Scientist: How does the starting design, a 94-residue minibinder, sit on its target, a response regulator receiver protein from Halobacteria?

Target: MNDHTPDEPVDVLLIEDNPGDVRLTQEAFRATESDISFRVISDGKDAAMYFRQPEDAEPCPDLVLLDLNLPRKDGLAVLEVLEEELDYPPPVLVLSSSSAEEDITASYASAANAYLTKPDAMPEFTSMAEAIERFWIDAAQQPPAPA

Starting binder: GPPPKSPVTLSATKNDDGDTYTLTMEAESGMSVFFVVSEEEKEEYEEVMRELTEEKEGGLSVEDIVKIALLLRRLSESLRDRKSAFLMFLEPYR

The predicted pose of the binder on its target:
Amino acid sequence: MNDHTPDEPVDVLLIEDNPGDVRLTQEAFRATESDISFRVISDGKDAAMYFRQPEDAEPCPDLVLLDLNLPRKDGLAVLEVLEEELDYPPPVLVLSSSSAEEDITASYASAANAYLTKPDAMPEFTSMAEAIERFWIDAAQQPPAPA
Amino acid sequence: GPPPKSPVTLSATKNDDGDTYTLTMEAESGMSVFFVVSEEEKEEYEEVMRELTEEKEGGLSVEDIVKIALLLRRLSESLRDRKSAFLMFLEPYR
Repeated sequence: MNDHTPDEPVDVLLIEDNPGDVRLTQEAFRATESDISFRVISDGKDAAMYFRQPEDAEPCPDLVLLDLNLPRKDGLAVLEVLEEELDYPPPVLVLSSSSAEEDITASYASAANAYLTKPDAMPEFTSMAEAIERFWIDAAQQPPAPA
Repeated sequence: GPPPKSPVTLSATKNDDGDTYTLTMEAESGMSVFFVVSEEEKEEYEEVMRELTEEKEGGLSVEDIVKIALLLRRLSESLRDRKSAFLMFLEPYR
């Protein structure tokens, strides 16, 4: 969970079903030149199941990037699982092309830590990845602040 | 010399539930971050967002809004009880 060792890569989980957006996001993080382990789950039900199986699961990711625009509202279902199943969920950044009040408020009623409009071009994806990397490096250099 | 005062664009819209507000911060590119806060939290979040952006000239970059989103997540638990801890957390960003 927050027990990341200093010599292991930062583990980022992307939940996204659009292959083009997966590729842009992966390329953005590769451009940061940081040691980031990047994983993708492209089906919302698979993502929800991933968080429900803690005894068999790999270590919890350090950051979740969640595209809310998964089919059948599965993005909100993933947020609900994160809130219900984990005592210390990782930070979740929701990415969405929607600015509808109902989507924003539903996300925050569950586990969302931030709701951002989804980048639509490589420079924005790159800026987002660089900000995440810089934030993570700063957090790794400070003692954790447990709940 | 030092830059002029940062132009901060922060909007607040009361939600249909009548109990919460959506705060919006927009980067120059059009990318936005949204926060849902209670009426009690609204002024504190606006102050935090203003403080984090006061040195910015010409608007906010995507990097700025993503960093602010991540920082506010870490501050949410401390803002429940301790306003002064927020100012100490901001020292590296001044």

Colleague: The structures, like every gain, loss or lack of change, are computed estimates rather than measurements. The binder's third strand pairs with a target strand, with backbone hydrogen bonds from S32 and F34 to target T117 and Y115. Its second helix lays V62, V66 and L70 along the target helix carrying M128, A131 and F135. Each round makes one swap in the parent sequence, meaning the best binder so far.

Scientist: What happens with A to E at position 69?

Colleague: Binder A69, in the second helix, only grazes target N113 and A114. The swap is predicted to be damaging. The binder sits differently and the glutamate finds no lasting partner, which suggests that a longer, charged side chain fits poorly here.

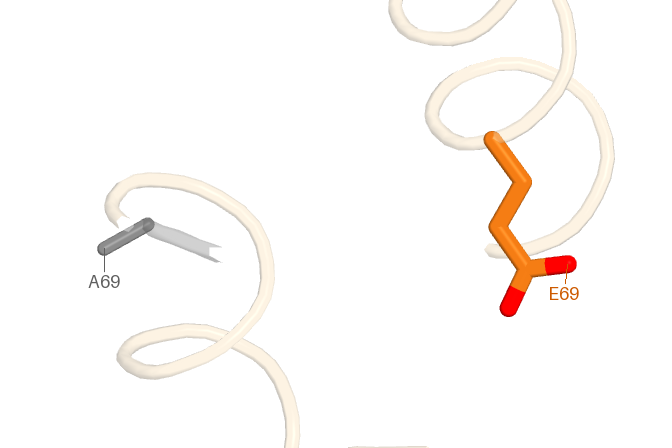
A to E at position 69, with the old binder overlaid on the new pose and no target residue near enough to draw; close-ups show old side chains gray, new ones orange and target residues blue. In every panel, a dashed line is a polar contact in that particular model; the description keeps to bonds found in a majority of the models.

Scientist: And D to P at position 16?

Colleague: Binder D16, in a loop, rests against target E101 and hydrogen-bonds to it through the backbone, despite their like charges. Proline is expected to hurt. The binder can't be placed reliably, so new contacts are unknown. Proline removes the repulsion, but its rigid ring and missing backbone NH may cost more.

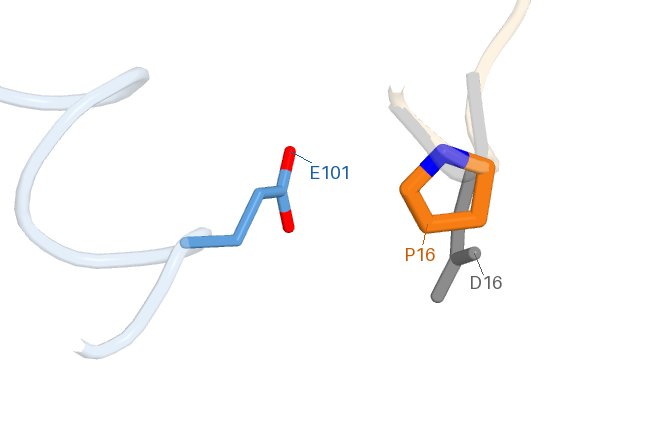
D to P at position 16, beside target E101.

Scientist: What about M to I at position 31?

Colleague: Binder M31, on the third strand, lies against target L116 and P119. Isoleucine is predicted to be damaging, and the binding arrangement becomes uncertain. It is still hydrophobic, but probably lacks methionine's reach and flexibility.

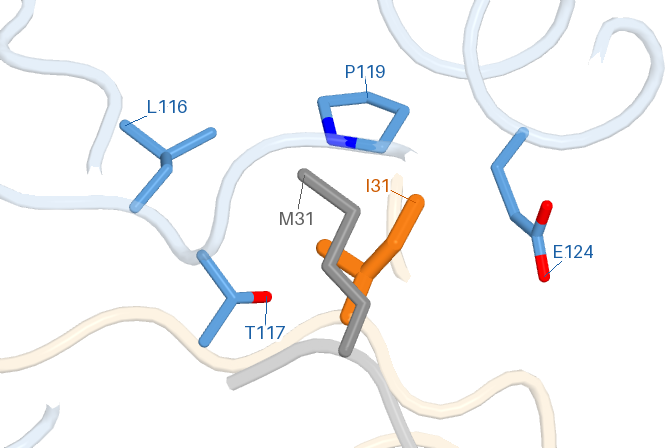
M to I at position 31, with target L116, T117, P119 and E124.

Scientist: How does L to I at position 70 fare?

Colleague: Binder L70 meets a hydrophobic patch of target L93, I132 and F135. This swap is expected to hurt, leaving no dependable placement. Isoleucine branches closer to the backbone, which may suit both the helix and the patch less well.

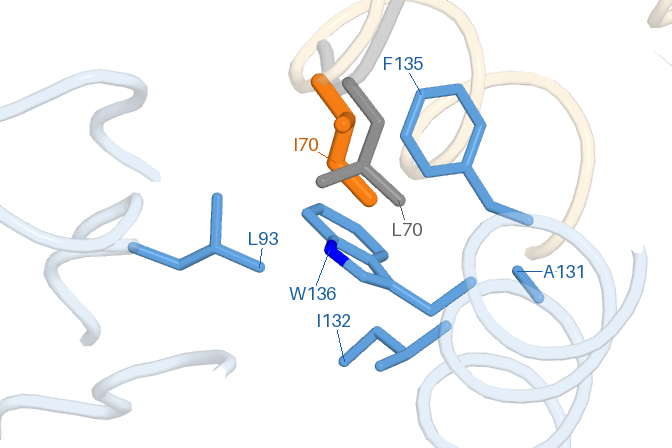
L to I at position 70, with target L93, I132, F135 and W136.

Scientist: What does A to L at position 69 do?

Colleague: It replaces the alanine that skims target N113 and A114, and is predicted to be very damaging. No clear docking emerges. Since charged and hydrophobic replacements both lose ground, limited room is a plausible cause.

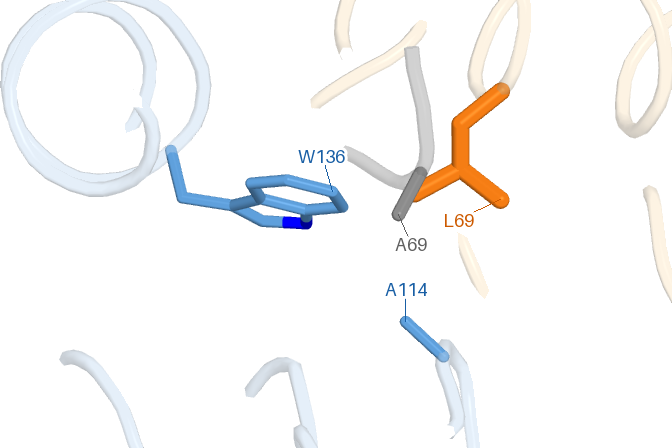
A to L at position 69, near target A114 and W136.

Scientist: And F to L at position 34?

Colleague: Binder F34 touches target S99, I104, Y115 and T117, while its backbone hydrogen-bonds to Y108 and Y115. Leucine is expected to hurt. Its contacts can't be trusted, but a smaller side chain probably covers less of this broad site than the ring does.

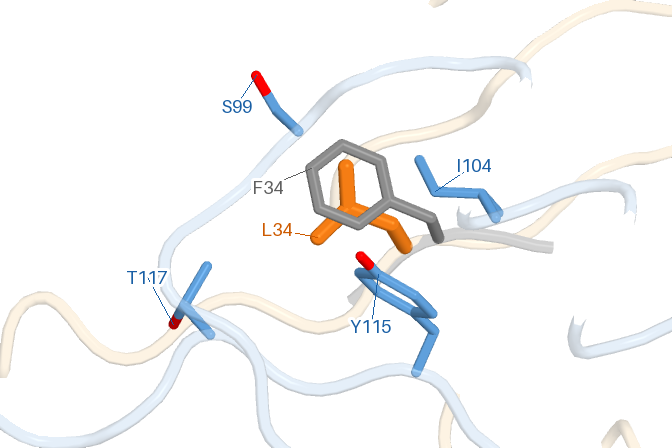
F to L at position 34, among target S99, I104, Y115 and T117.

Scientist: What comes of S to V at position 29?

Colleague: Binder S29 hydrogen-bonds from a loop to target E124. Valine is predicted to be strongly damaging, with the binder's position unresolved. Losing the hydroxyl may matter, as may forcing a branched side chain into the loop.

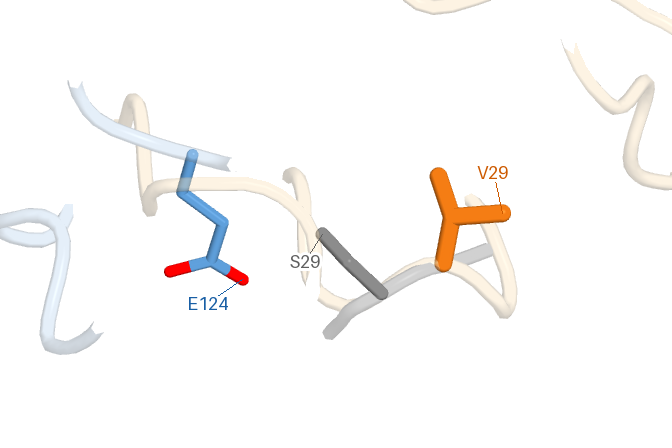
S to V at position 29, overlaid on the parent's pose beside target E124.

Scientist: How about V to F at position 62?

Colleague: Binder V62, on the second helix, nestles against target E124, S127 and M128. The swap is expected to hurt. Phenylalanine keeps the latter two contacts, but the binder shifts. Its M31 trades target L116 for E124, while D16 and V66 lose their packing against target E101 and M128, respectively. The ring seems to fit at the expense of contacts elsewhere.

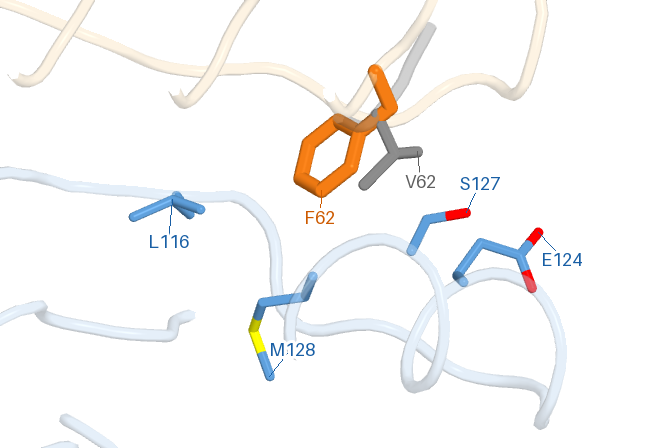
V to F at position 62, with target L116, E124, S127 and M128.

Scientist: And S to Y at position 32?

Colleague: Binder S32 makes backbone hydrogen bonds with target T117. Tyrosine is expected to hurt badly, and no reliable complex emerges. Those bonds don't directly require serine, so perhaps the bulky ring obstructs the strand pairing.

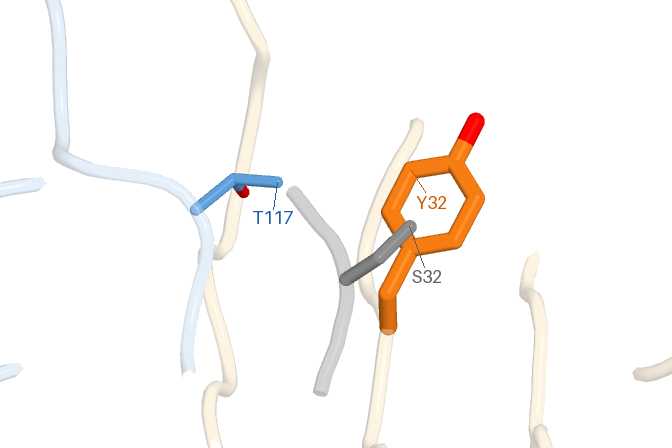
S to Y at position 32, overlaid on the parent's pose beside target T117.

Scientist: What follows from M to N at position 31?

Colleague: This removes the methionine touching target L116 and P119. It is predicted to be highly damaging, with no settled placement. Asparagine gives up hydrophobic character as well as length, which could explain a larger loss than with isoleucine.

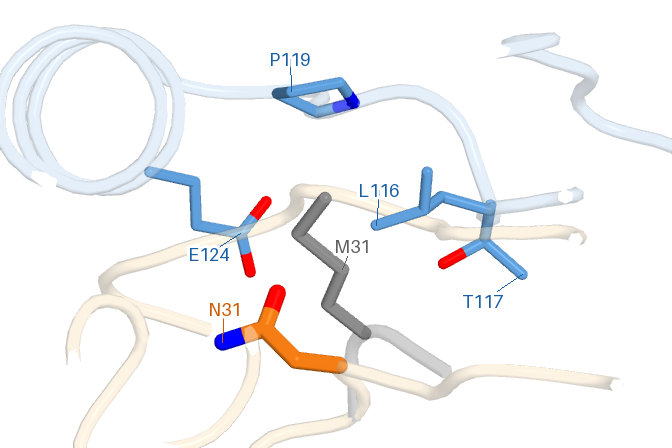
M to N at position 31, overlaid on the parent's pose with target L116, T117, P119 and E124.

Scientist: What about L to R at position 70?

Colleague: The parent's leucine contacts target L93, I132 and F135. Arginine is expected to hurt severely. Where it would sit is unclear, but burying a charge in this oily patch is probably costly.

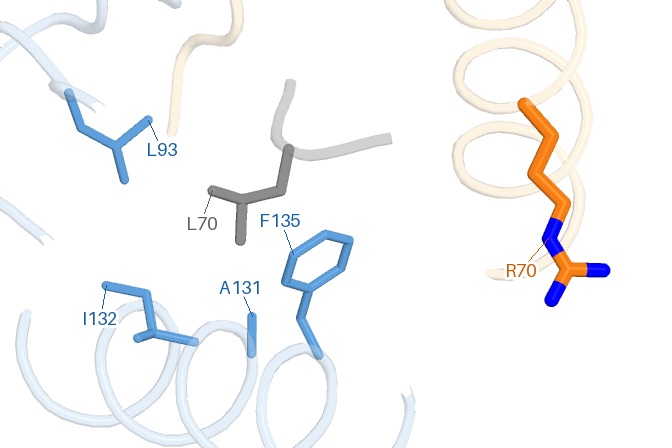
L to R at position 70, overlaid on the parent's pose with target L93, A131, I132 and F135.

Scientist: How does V to F at position 66 turn out?

Colleague: Binder V66 sits between the two chains' helices, against target M128 and A131. Phenylalanine is predicted to be damaging. The resulting geometry is uncertain, though a large ring might wedge the helices apart.

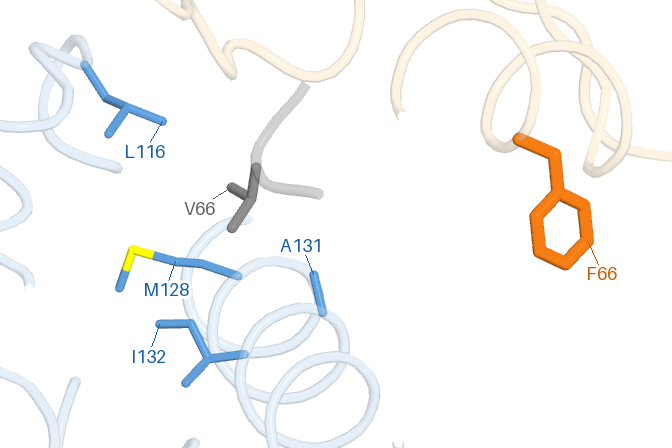
V to F at position 66, overlaid on the parent's pose with target L116, M128, A131 and I132.

Scientist: And F to Q at position 34?

Colleague: This is again the ring lying across target S99, I104, Y115 and T117. Glutamine is expected to hurt greatly, and the binder has no well-defined position. Leucine at least stays nonpolar, so both size and hydrophobicity appear to count.

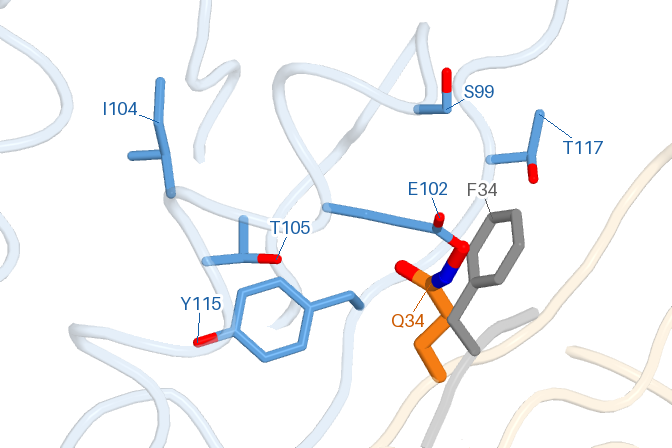
F to Q at position 34, with target residues including S99, I104, Y115 and T117.

Scientist: What happens with K to Y at position 67?

Colleague: Binder K67, on the second helix, holds its positive charge near that of target R134. The swap is predicted to be advantageous, and it enters the parent sequence. Tyrosine leans against target R134 and F135 and hydrogen-bonds to D138, though binder T22 loses touch with target I104, and binder V62 with target M128. Relief of repulsion and the new contacts may both contribute.

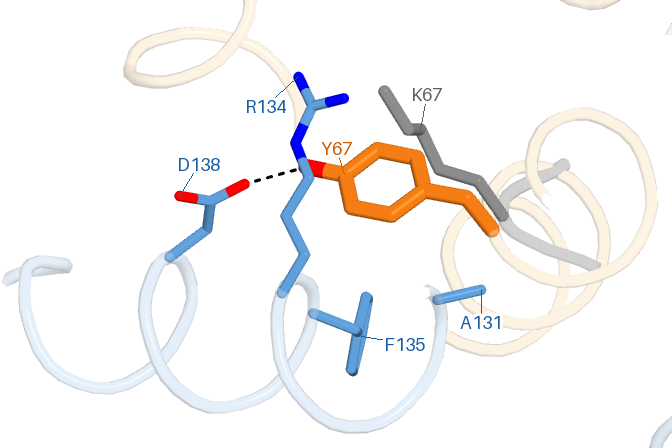
K to Y at position 67, with target A131, R134, F135 and D138.

Scientist: How about G to A at position 30?

Colleague: Binder G30, at the start of the third strand, just brushes target T117. Against the new parent sequence, alanine is predicted to be very damaging, leaving the docking in doubt. The contacts don't explain this; the backbone may need a shape that glycine adopts more easily.

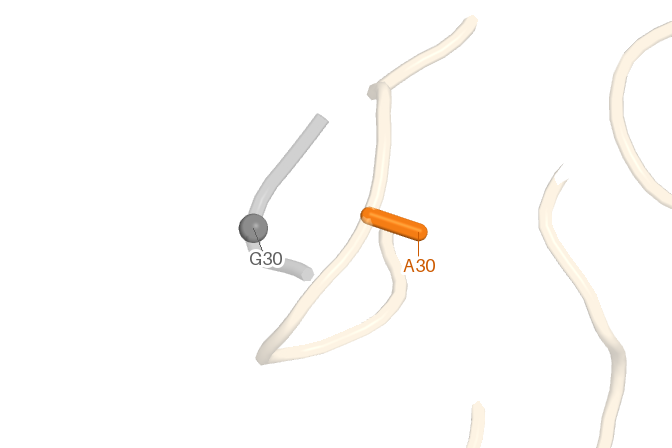
G to A at position 30, with no target residue near enough to draw.

Scientist: And L to Y at position 75?

Colleague: Binder L75, in the second helix, has no persistent contact with the target. Tyrosine is predicted to be tolerated, with about the same result, so the parent sequence keeps leucine. The new ring finds no lasting partner either, probably why little changes.

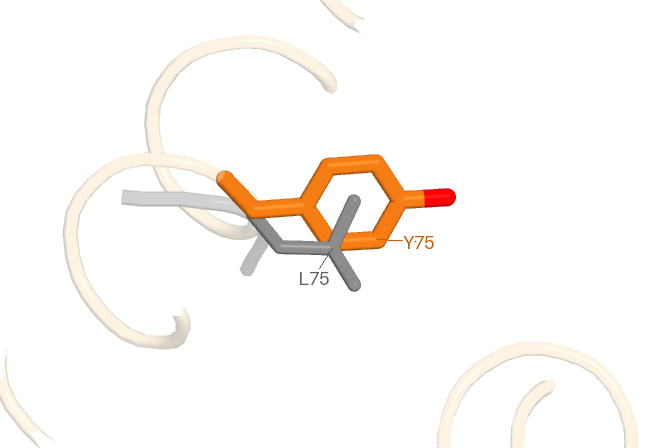
L to Y at position 75, with no target residue close enough to show.

Scientist: What does L to Y at position 70 do?

Colleague: It replaces the leucine against target L93, I132 and F135, now with binder Y67 nearby. This is expected to help greatly, and the swap is carried forward. The binder shifts, and Y70 lies against target F135, W136 and A139. Binder T22 regains target I104, binder M31 reaches target M128, and binder F35 meets target Y108. Binder E63 is no longer close to the like-charged target E130, while binder Y67 gives up target R134 and D138. The ring probably suits its aromatic neighbours and lets the whole binder seat better.

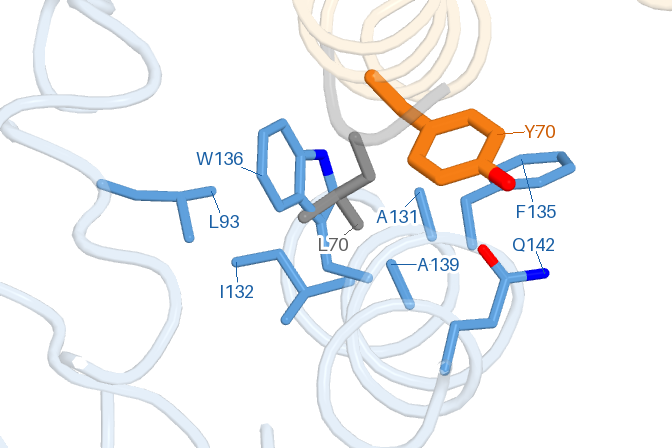
L to Y at position 70, with target residues including L93, I132, F135, W136 and A139.

Scientist: Which design comes out best overall?

Colleague: The one with K to Y at position 67 and L to Y at position 70. It is predicted to be far better than the start, with a confidently modelled interface.

Final binder: GPPPKSPVTLSATKNDDGDTYTLTMEAESGMSVFFVVSEEEKEEYEEVMRELTEEKEGGLSVEDIVYIAYLLRRLSESLRDRKSAFLMFLEPYR

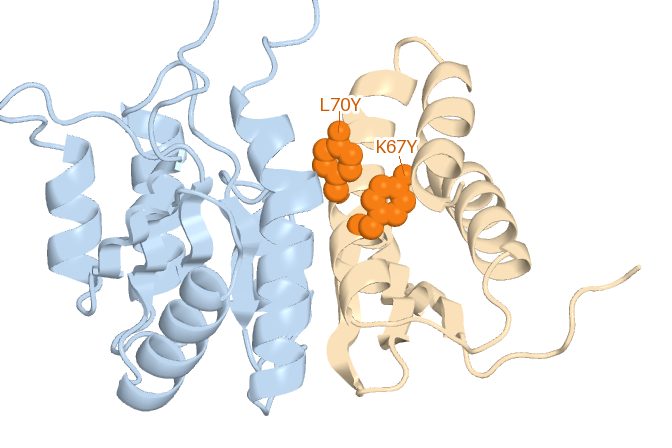
The whole final complex, with the target pale blue, the binder pale orange and the side chains that differ from the start as orange spheres.

Scientist: So what does this target want from a binder?

Colleague: The predictions favor a strand paired with target Y115 and T117. On that binder strand, they prefer a long, flexible hydrophobic residue at 31 and an aromatic ring at 34, with small residues nearby: serine at 29 and 32, and glycine at 30.

On the binder's helix, they favor compact side chains at 62, 66 and 69, and tyrosines at 67 and 70 around target F135. Y70 appears only alongside Y67, so its benefit alone is unknown.

They argue against adding bulk at the small positions, placing polar residues at 31 or 34, using isoleucine or a charged arginine at 70, and putting proline at 16, where the binder's backbone bonds to target E101.